Biochemist: The target is ubiquitin conjugation factor E4 A, possibly just one domain of it: MTNIKHNRSTYFFVINTVKIKTHIIAVQQKENDAVYDDAPDEYLDPITSTLMVDPVMLPSSRQIIDRSTIARHLLSDQTDPFNRNPLRMQDVIPQSELKQEIEQWKMSRHRQQS

The starting nanobody, numbered sequentially along its chain, is: QVQLVESGGGSVQAGGSLRLSCAASGQTLSNYIAGWFRQAPGKEREGVAALQSMFDRTYYADSVKGRFTVSLDNAKNTVYLQMNSLKPEDTALYYCAALPLGHTFRRFFARADYWGQGTQVTVSA

The predicted pose of the binder on its target:
């Protein structure tokens, strides 16, 4: 049995430095309200532990992570983070079926909660 | 396959320190989530600390935050648990565990794939 304690779902919040500070506070509150600690592990980005929005597969490692995560990594290092093989952003493989599964799961979850 | 062997357990007075080591063979731990569990007598096994060293991410249970530090020495393929300010409630059998990268910390603590045999830590009042 695992005893895990960390800030669920609050890992992800959006800060936009060009936005008004009051709007930033409201965006953070909205993302905190969208807690996905009940999501299946396969829907979570393995690096950030947040629900994927646009899952992509990395061709050499075949790992699936969110597009935003790999895009951020490629700004610093043009490699697959899981095996260090060369990687260009244009070579990632969109995971449309998984994206649809995650979106459908989110919708069914909202119906149950409302 | 990865094999894990823990060492560094022992007896210490409250307030003392110990460093646990977990040497891995067969695979390079930098490609894994590696970490520590513990089980006190009569209690369920619980997660203590873990790291994804390739992504520079760590996790600590609330009960050990600020007192315990997990780290990896790539050259020795060894994960460490530095335990400071030890308390009697830290007394337990400590296990090293590993799970390939591509999973979350939540998945690691739910069911890691590879386990050591454990090393006993006893903290006397």
């Amino acid at each position: 049995m695992t005893n895990i304690k960390h800030n669920r779902s609050t890992y992800f919040f959006v800060i936009n430095t060009v936005k008004i500070k009051t709007h930033i506070i409201a965006v953070q509150q909205k993302e905190n309200d969208a807690v996905y600690d009940d999501a299946p592990d396969e829907y979570l980005d393995p690096i950030t532990s947040t629900l994927m929005v646009d899952p992509v597969m990395l061709p050499s490692s075949r790992q699936i992570i969110d597009r935003s995560t790999i895009a951020r990594h490629l700004l610093s290092d043009q490699t697959d983070p899981f095996n260090r093989n060369p990687l260009r952003m244009q070579d990632v493989i969109p995971q449309s079926e998984l994206k649809q599964e995650i979106e459908q799961w989110k919708m069914s979850r909202h119906r149950q909660q409302s | 396959q990865v094999q894990l062997v823990e060492s560094g357990g022992g007896s210490v007075q409250a307030g003392g320190s110990l460093r646990l080591s977990c040497a891995a063979s067969g695979q390079t731990l930098s490609n894994y989530i590696a970490g520590w569990f513990r089980q006190a007598p009569g209690k369920e096994r619980e997660g203590v600390a873990a790291l994804q060293s390739m992504f520079d991410r760590t996790y600590y249970a609330d009960s050990v935050k600020g007192r315990f530090t997990v780290s990896l020495d790539n050259a020795k393929n060894t994960v460490y648990l530095q335990m400071n300010s030890l308390k009697p409630e830290d007394t337990a059998l400590y296990y090293c565990a590993a799970l390939p990268l591509g999973h979350t910390f939540r998945r690691f603590f739910a069911r890691a794939d590879y386990w050591g045999q454990g090393t006993q830590v006893t903290v006397s009042a």

Structural biologist: All the structures and binding effects here are computed, not measured.

Biochemist: In round one, is predicted binding better after G102A in the nanobody's CDR3?

Structural biologist: No, it's much worse. Gly102 grazes the target's Pro46, Gln63 and Phe82, whereas alanine yields no reliable pose. Perhaps a methyl group won't fit, or the loop needs glycine's backbone freedom.

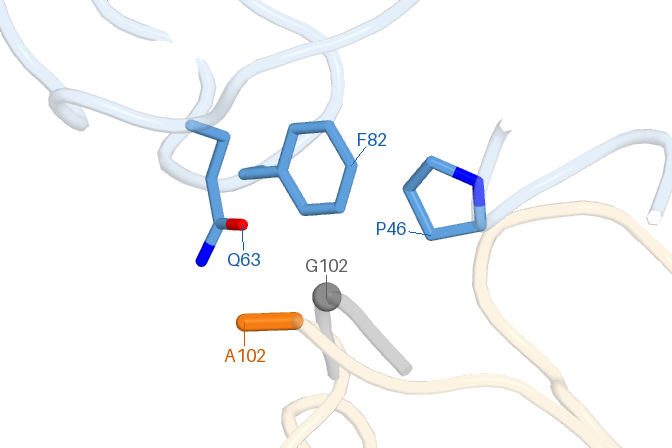
G102A overlaid on the earlier pose near Pro46, Gln63 and Phe82, with the old side chain gray, the new orange and target residues blue. The close-ups each come from a single predicted structure, whose polar contacts are dashed; the text follows the consensus of the predictions, so the two can differ.

Biochemist: Does L101N, next door, leave affinity intact?

Structural biologist: No, predicted affinity drops. Leu101 rests against the target's Phe82, and with asparagine the complex becomes uncertain. A polar amide may be a poor partner for that ring.

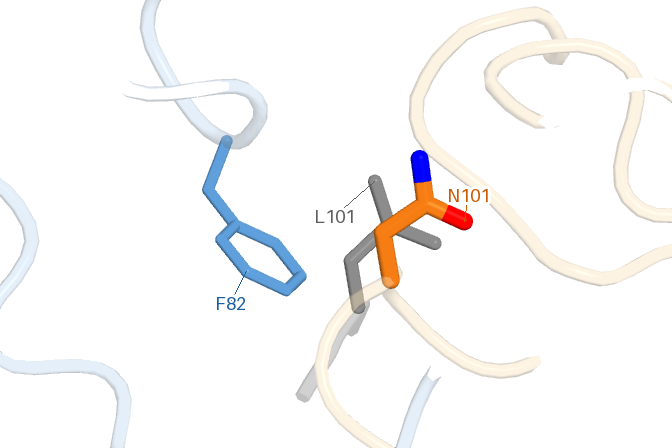
L101N beside the target's Phe82.

Biochemist: What's your best estimate for L101T: stronger, weaker or preserved binding?

Structural biologist: Weaker, by this estimate. Again no dependable arrangement emerges. The shorter threonine probably can't reproduce leucine's fit against Phe82.

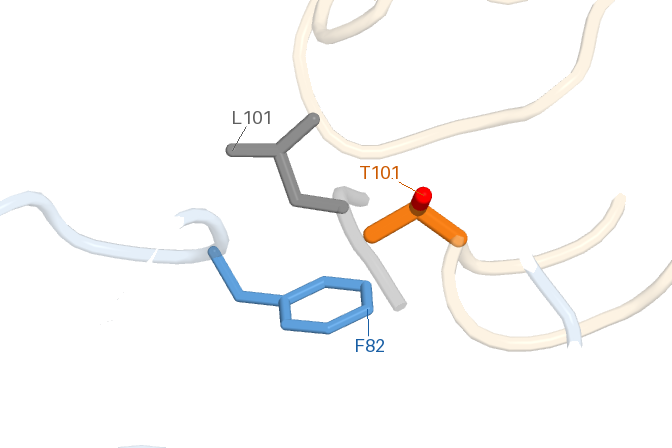
L101T with the target's Phe82.

Biochemist: Would the M54R variant, changed in CDR2, outcompete the baseline?

Structural biologist: Yes, the predictions suggest it would. Met54 only brushes the target's Pro81, Phe82 and Arg84, while arginine settles against Phe82. That packing seems to outweigh having the target's positive Arg84 nearby. M54R joins the baseline.

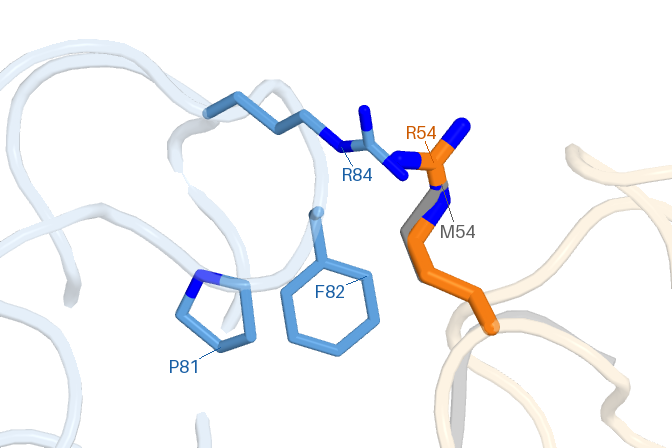
M54R near the target's Pro81, Phe82 and Arg84.

Biochemist: Is binding better after Q52N, also in CDR2?

Structural biologist: No, it's predicted to be far worse. Gln52 hydrogen-bonds to the backbone of the target's Pro46; with asparagine, the binder can't be placed reliably. The amide remains but is one carbon shorter, so reach may matter.

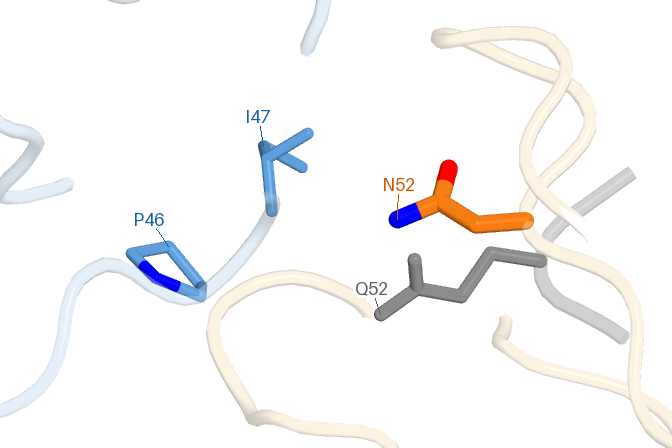
Q52N near the target's Pro46 and Ile47.

Biochemist: Does affinity survive G102W?

Structural biologist: No, computed affinity falls sharply. Glycine's light contacts with Pro46, Gln63 and Phe82 give way to an unresolved complex. With both alanine and tryptophan losing, I infer little tolerance for a side chain here.

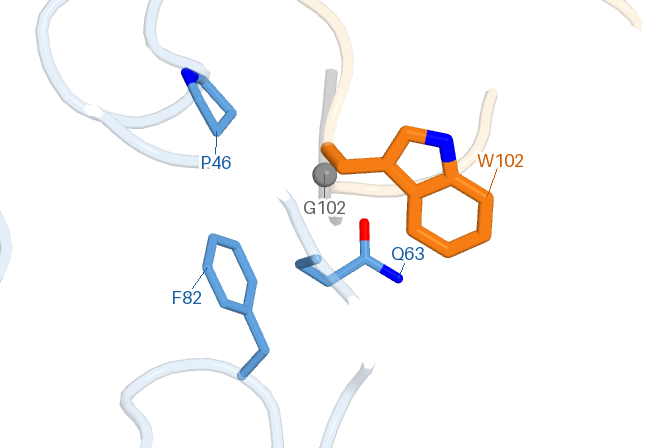
G102W among the target's Pro46, Gln63 and Phe82.

Biochemist: Would you estimate that T104H, in CDR3, strengthens, weakens or preserves binding?

Structural biologist: Weakens it greatly, by this estimate. Thr104 nestles against the target's Leu44, Pro46 and Ser49, and histidine gives no trustworthy pose. Its ring may be too bulky there.

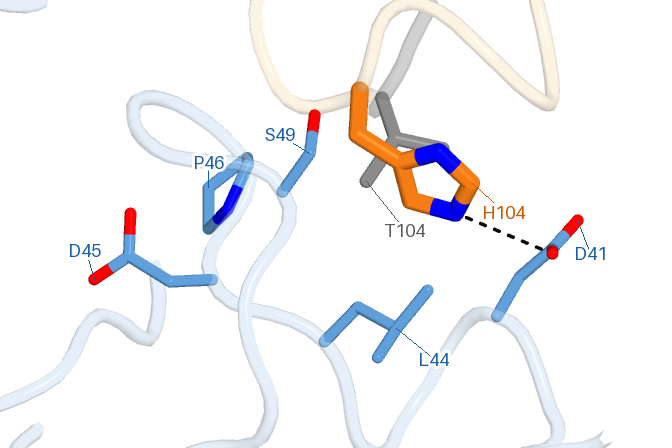
T104H with the target's Asp41, Leu44, Asp45, Pro46 and Ser49.

Biochemist: Would L101M outcompete the baseline?

Structural biologist: No, it's expected to lose badly. Leucine's contact with Phe82 is replaced by an uncertain binding mode. Methionine is hydrophobic too, so greasiness alone apparently isn't enough.

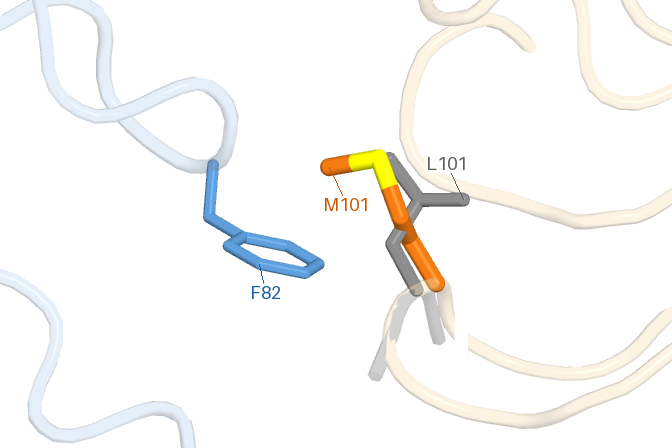
L101M next to the target's Phe82.

Biochemist: Is binding better with R106W in CDR3?

Structural biologist: No, the prediction is worse. Arg106 hydrogen-bonds to the backbone of the target's Asp37 and Ala39 and forms a salt bridge with Asp41. Tryptophan merely leans on Asp41, and the binder shifts. This acidic stretch probably prefers a positively charged hydrogen-bond donor.

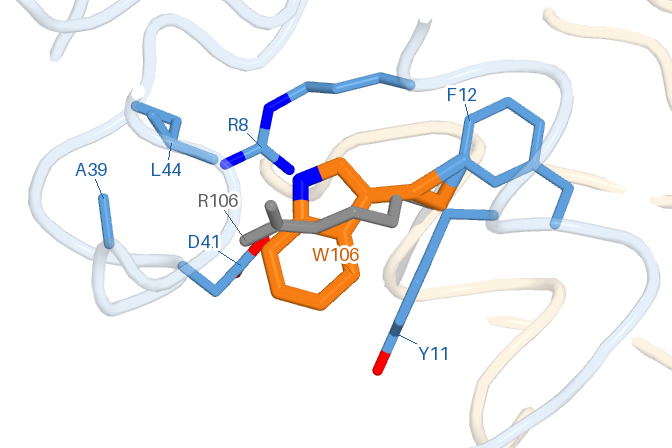
R106W, with the old binder overlaid on the new pose, near the target's Arg8, Tyr11, Phe12, Ala39, Asp41 and Leu44.

Biochemist: Does R54Y leave affinity intact?

Structural biologist: No, modelled affinity drops steeply. Tyrosine trades arginine's Phe82 contact for packing against the target's His73, Pro81 and Arg84 and a hydrogen bond to Asp77. The binder's Asn31 also bonds to Arg84, while its Arg107 leaves Asp41. The contacts don't readily explain so large a loss.

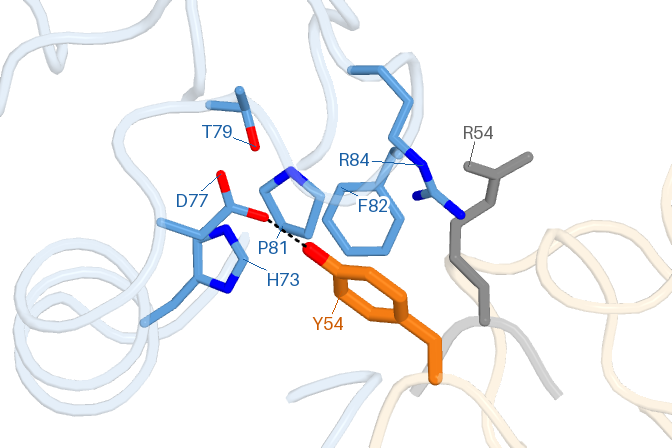
R54Y with the target's His73, Asp77, Thr79, Pro81, Phe82 and Arg84.

Biochemist: What's your estimate for binding with R106L?

Structural biologist: Much weaker, by this estimate. Arginine's hydrogen bonds and salt bridge vanish, leucine finds no lasting contact, and the pose moves. The binder's His103 picks up a hydrogen bond to Asp41, apparently too little to compensate.

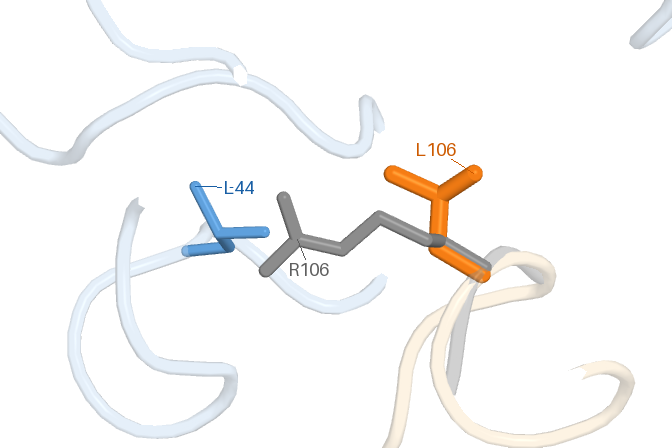
R106L near the target's Leu44, with the old binder overlaid on the new pose.

Biochemist: Would L101I beat the baseline for the target?

Structural biologist: No, it's predicted to lose heavily. Isoleucine still meets Phe82, and the binder's Arg54 gains a hydrogen bond to that residue's backbone. But Gln52 loses its bond to Pro46, and the binder's Arg57 stops packing against the target's Ile47. Moving the side chain's branch point may unsettle CDR2, suggesting that leucine's exact shape matters.

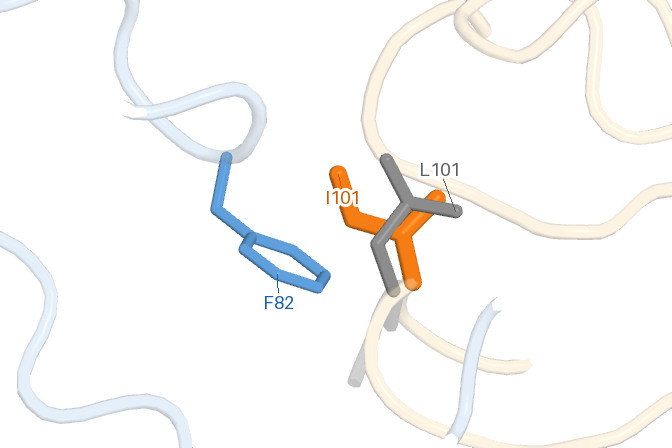
L101I alongside the target's Phe82.

Biochemist: Is binding better after F55D in CDR2?

Structural biologist: No, it's far worse in the prediction. Phe55 lies against the target's Ile47, Pro81 and Phe82, and aspartate leaves the docking unresolved. Putting a charge against that nonpolar patch is probably costly.

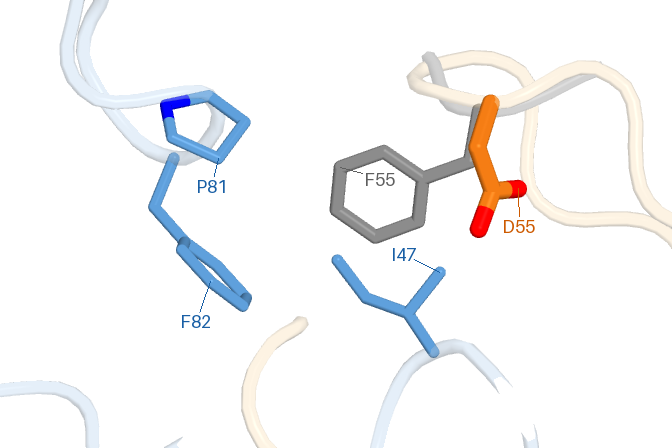
F55D overlaid on the earlier pose by the target's Ile47, Pro81 and Phe82.

Biochemist: Does affinity hold up with R106A?

Structural biologist: No, predicted affinity plunges, and no convincing pose remains. A methyl group can't supply arginine's bonds to Asp37, Ala39 and Asp41, which likely anchor the loop.

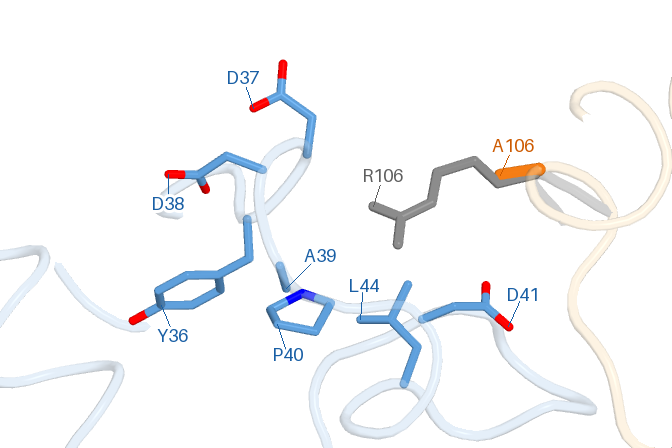
R106A overlaid on the earlier pose beside target residues Tyr36 through Asp41 and Leu44.

Biochemist: And would you estimate that R106H strengthens, weakens or preserves binding?

Structural biologist: Weakens it, by this estimate. Arginine's network shrinks to a glancing contact with Asp37, although the binder's His103 bonds to Asp41. Histidine is shorter and mostly uncharged, so it's presumably a poor stand-in.

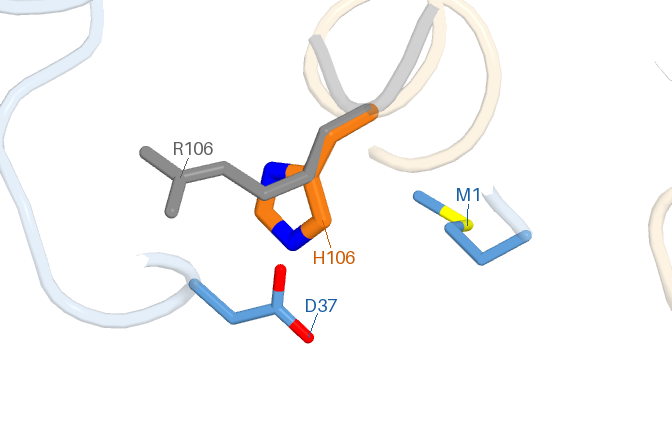
R106H near the target's Met1 and Asp37, with the old binder overlaid on the new pose.

Biochemist: Would Q52M outcompete the baseline?

Structural biologist: Yes, it's predicted to. Methionine gives up glutamine's hydrogen bond and only skims Pro46, so the contacts don't explain the gain. Taken with asparagine's loss, it suggests that length matters more here than the amide. Q52M is carried forward alongside M54R.

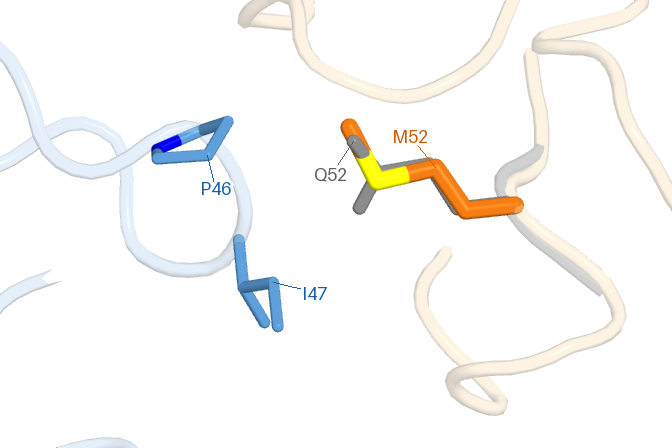
Q52M near the target's Pro46 and Ile47.

Biochemist: Is binding better after A110R in CDR3?

Structural biologist: Better, yes, as modelled. Ala110 has no consistent contact, but arginine reaches the target's Asp41 and forms a salt bridge. The binder's Arg57 also gains a hydrogen bond to the Ile47 backbone. Extra positive charge seems to suit this acidic stretch, and A110R enters the baseline.

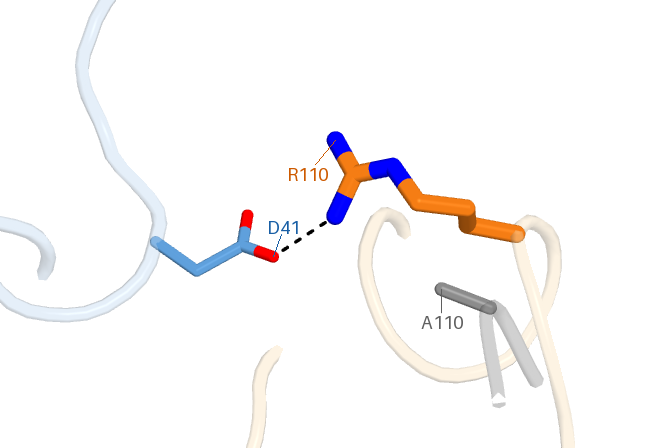
A110R with the target's Asp41.

Biochemist: Does N31M, in CDR1, leave affinity intact?

Structural biologist: No, computed affinity declines. Asn31 has no stable contact, and methionine just grazes the target's Phe82 and Asn83. The binder's Arg54 now bonds to the Pro81 backbone and presses against Arg84, while Arg57 loses its bond to Ile47. That exchange may be unfavorable.

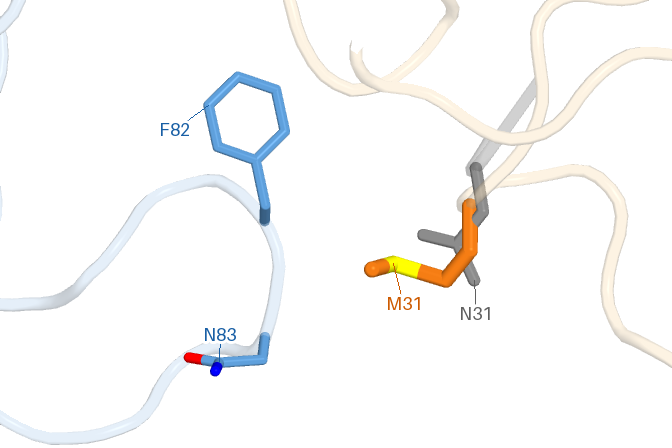
N31M near the target's Phe82 and Asn83.

Biochemist: What's your best estimate of how R106P affects binding?

Structural biologist: It weakens it, by this estimate. Proline drops arginine's hydrogen bonds and salt bridge and only brushes the target's Ser49. The backbone of the binder's Phe105 gains a hydrogen bond to Ser49, but that apparently can't replace them.

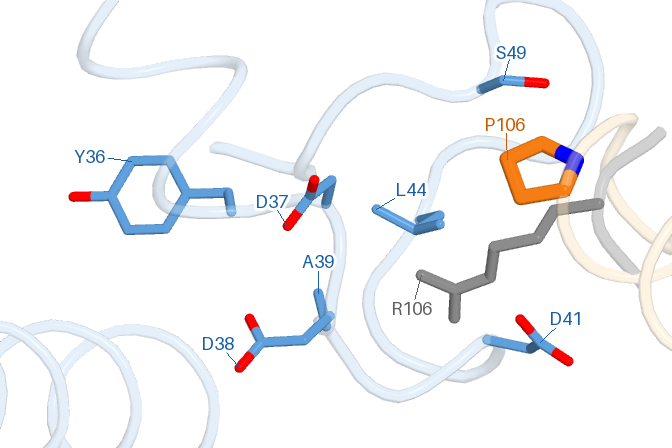
R106P with the target's Tyr36, Asp37, Asp38, Ala39, Asp41, Leu44 and Ser49.

Biochemist: Which design comes out best overall?

Structural biologist: The one carrying Q52M, M54R and A110R. It's predicted to bind far better than the starting nanobody, though its interface is modelled with only moderate confidence. Its sequence is: QVQLVESGGGSVQAGGSLRLSCAASGQTLSNYIAGWFRQAPGKEREGVAALMSRFDRTYYADSVKGRFTVSLDNAKNTVYLQMNSLKPEDTALYYCAALPLGHTFRRFFRRADYWGQGTQVTVSA

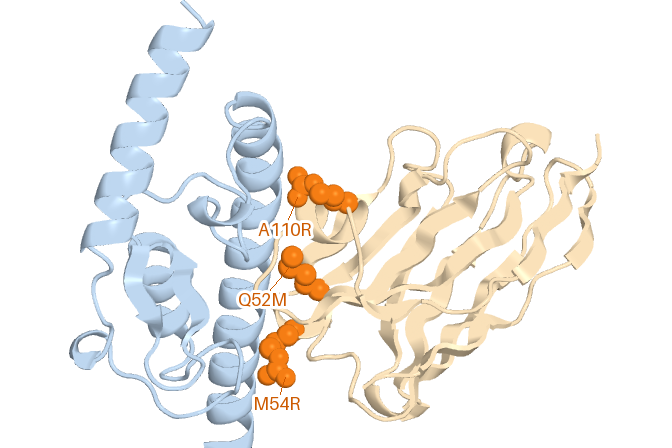
The whole final complex, with the target pale blue, the binder pale orange and side chains that differ from the start as orange spheres.

Biochemist: So what does this target want from a binder?

Structural biologist: The predictions favor nonpolar packing over one patch and positive charge at another. Around the target's Ile47, Pro81 and Phe82, the binder's Phe55 supplies an aromatic ring, Leu101 and Arg54 lie against Phe82, and Arg57 bonds to the Ile47 backbone. At the acidic stretch, Arg106 bonds to the Asp37 and Ala39 backbones and shares Asp41 with Arg110, while Arg107 packs alongside. Between the patches, they favor compact Thr104 against Leu44 and Ser49, glycine at 102, and a long, flexible methionine at 52.

They disfavor adding a side chain at 102, shortening 52, and putting histidine at 104, aspartate at 55, tyrosine at 54 or methionine at 31. Every replacement tried for Arg106 or Leu101 lowers predicted binding, even leucine's isomer isoleucine at 101, so the predictions favor keeping both.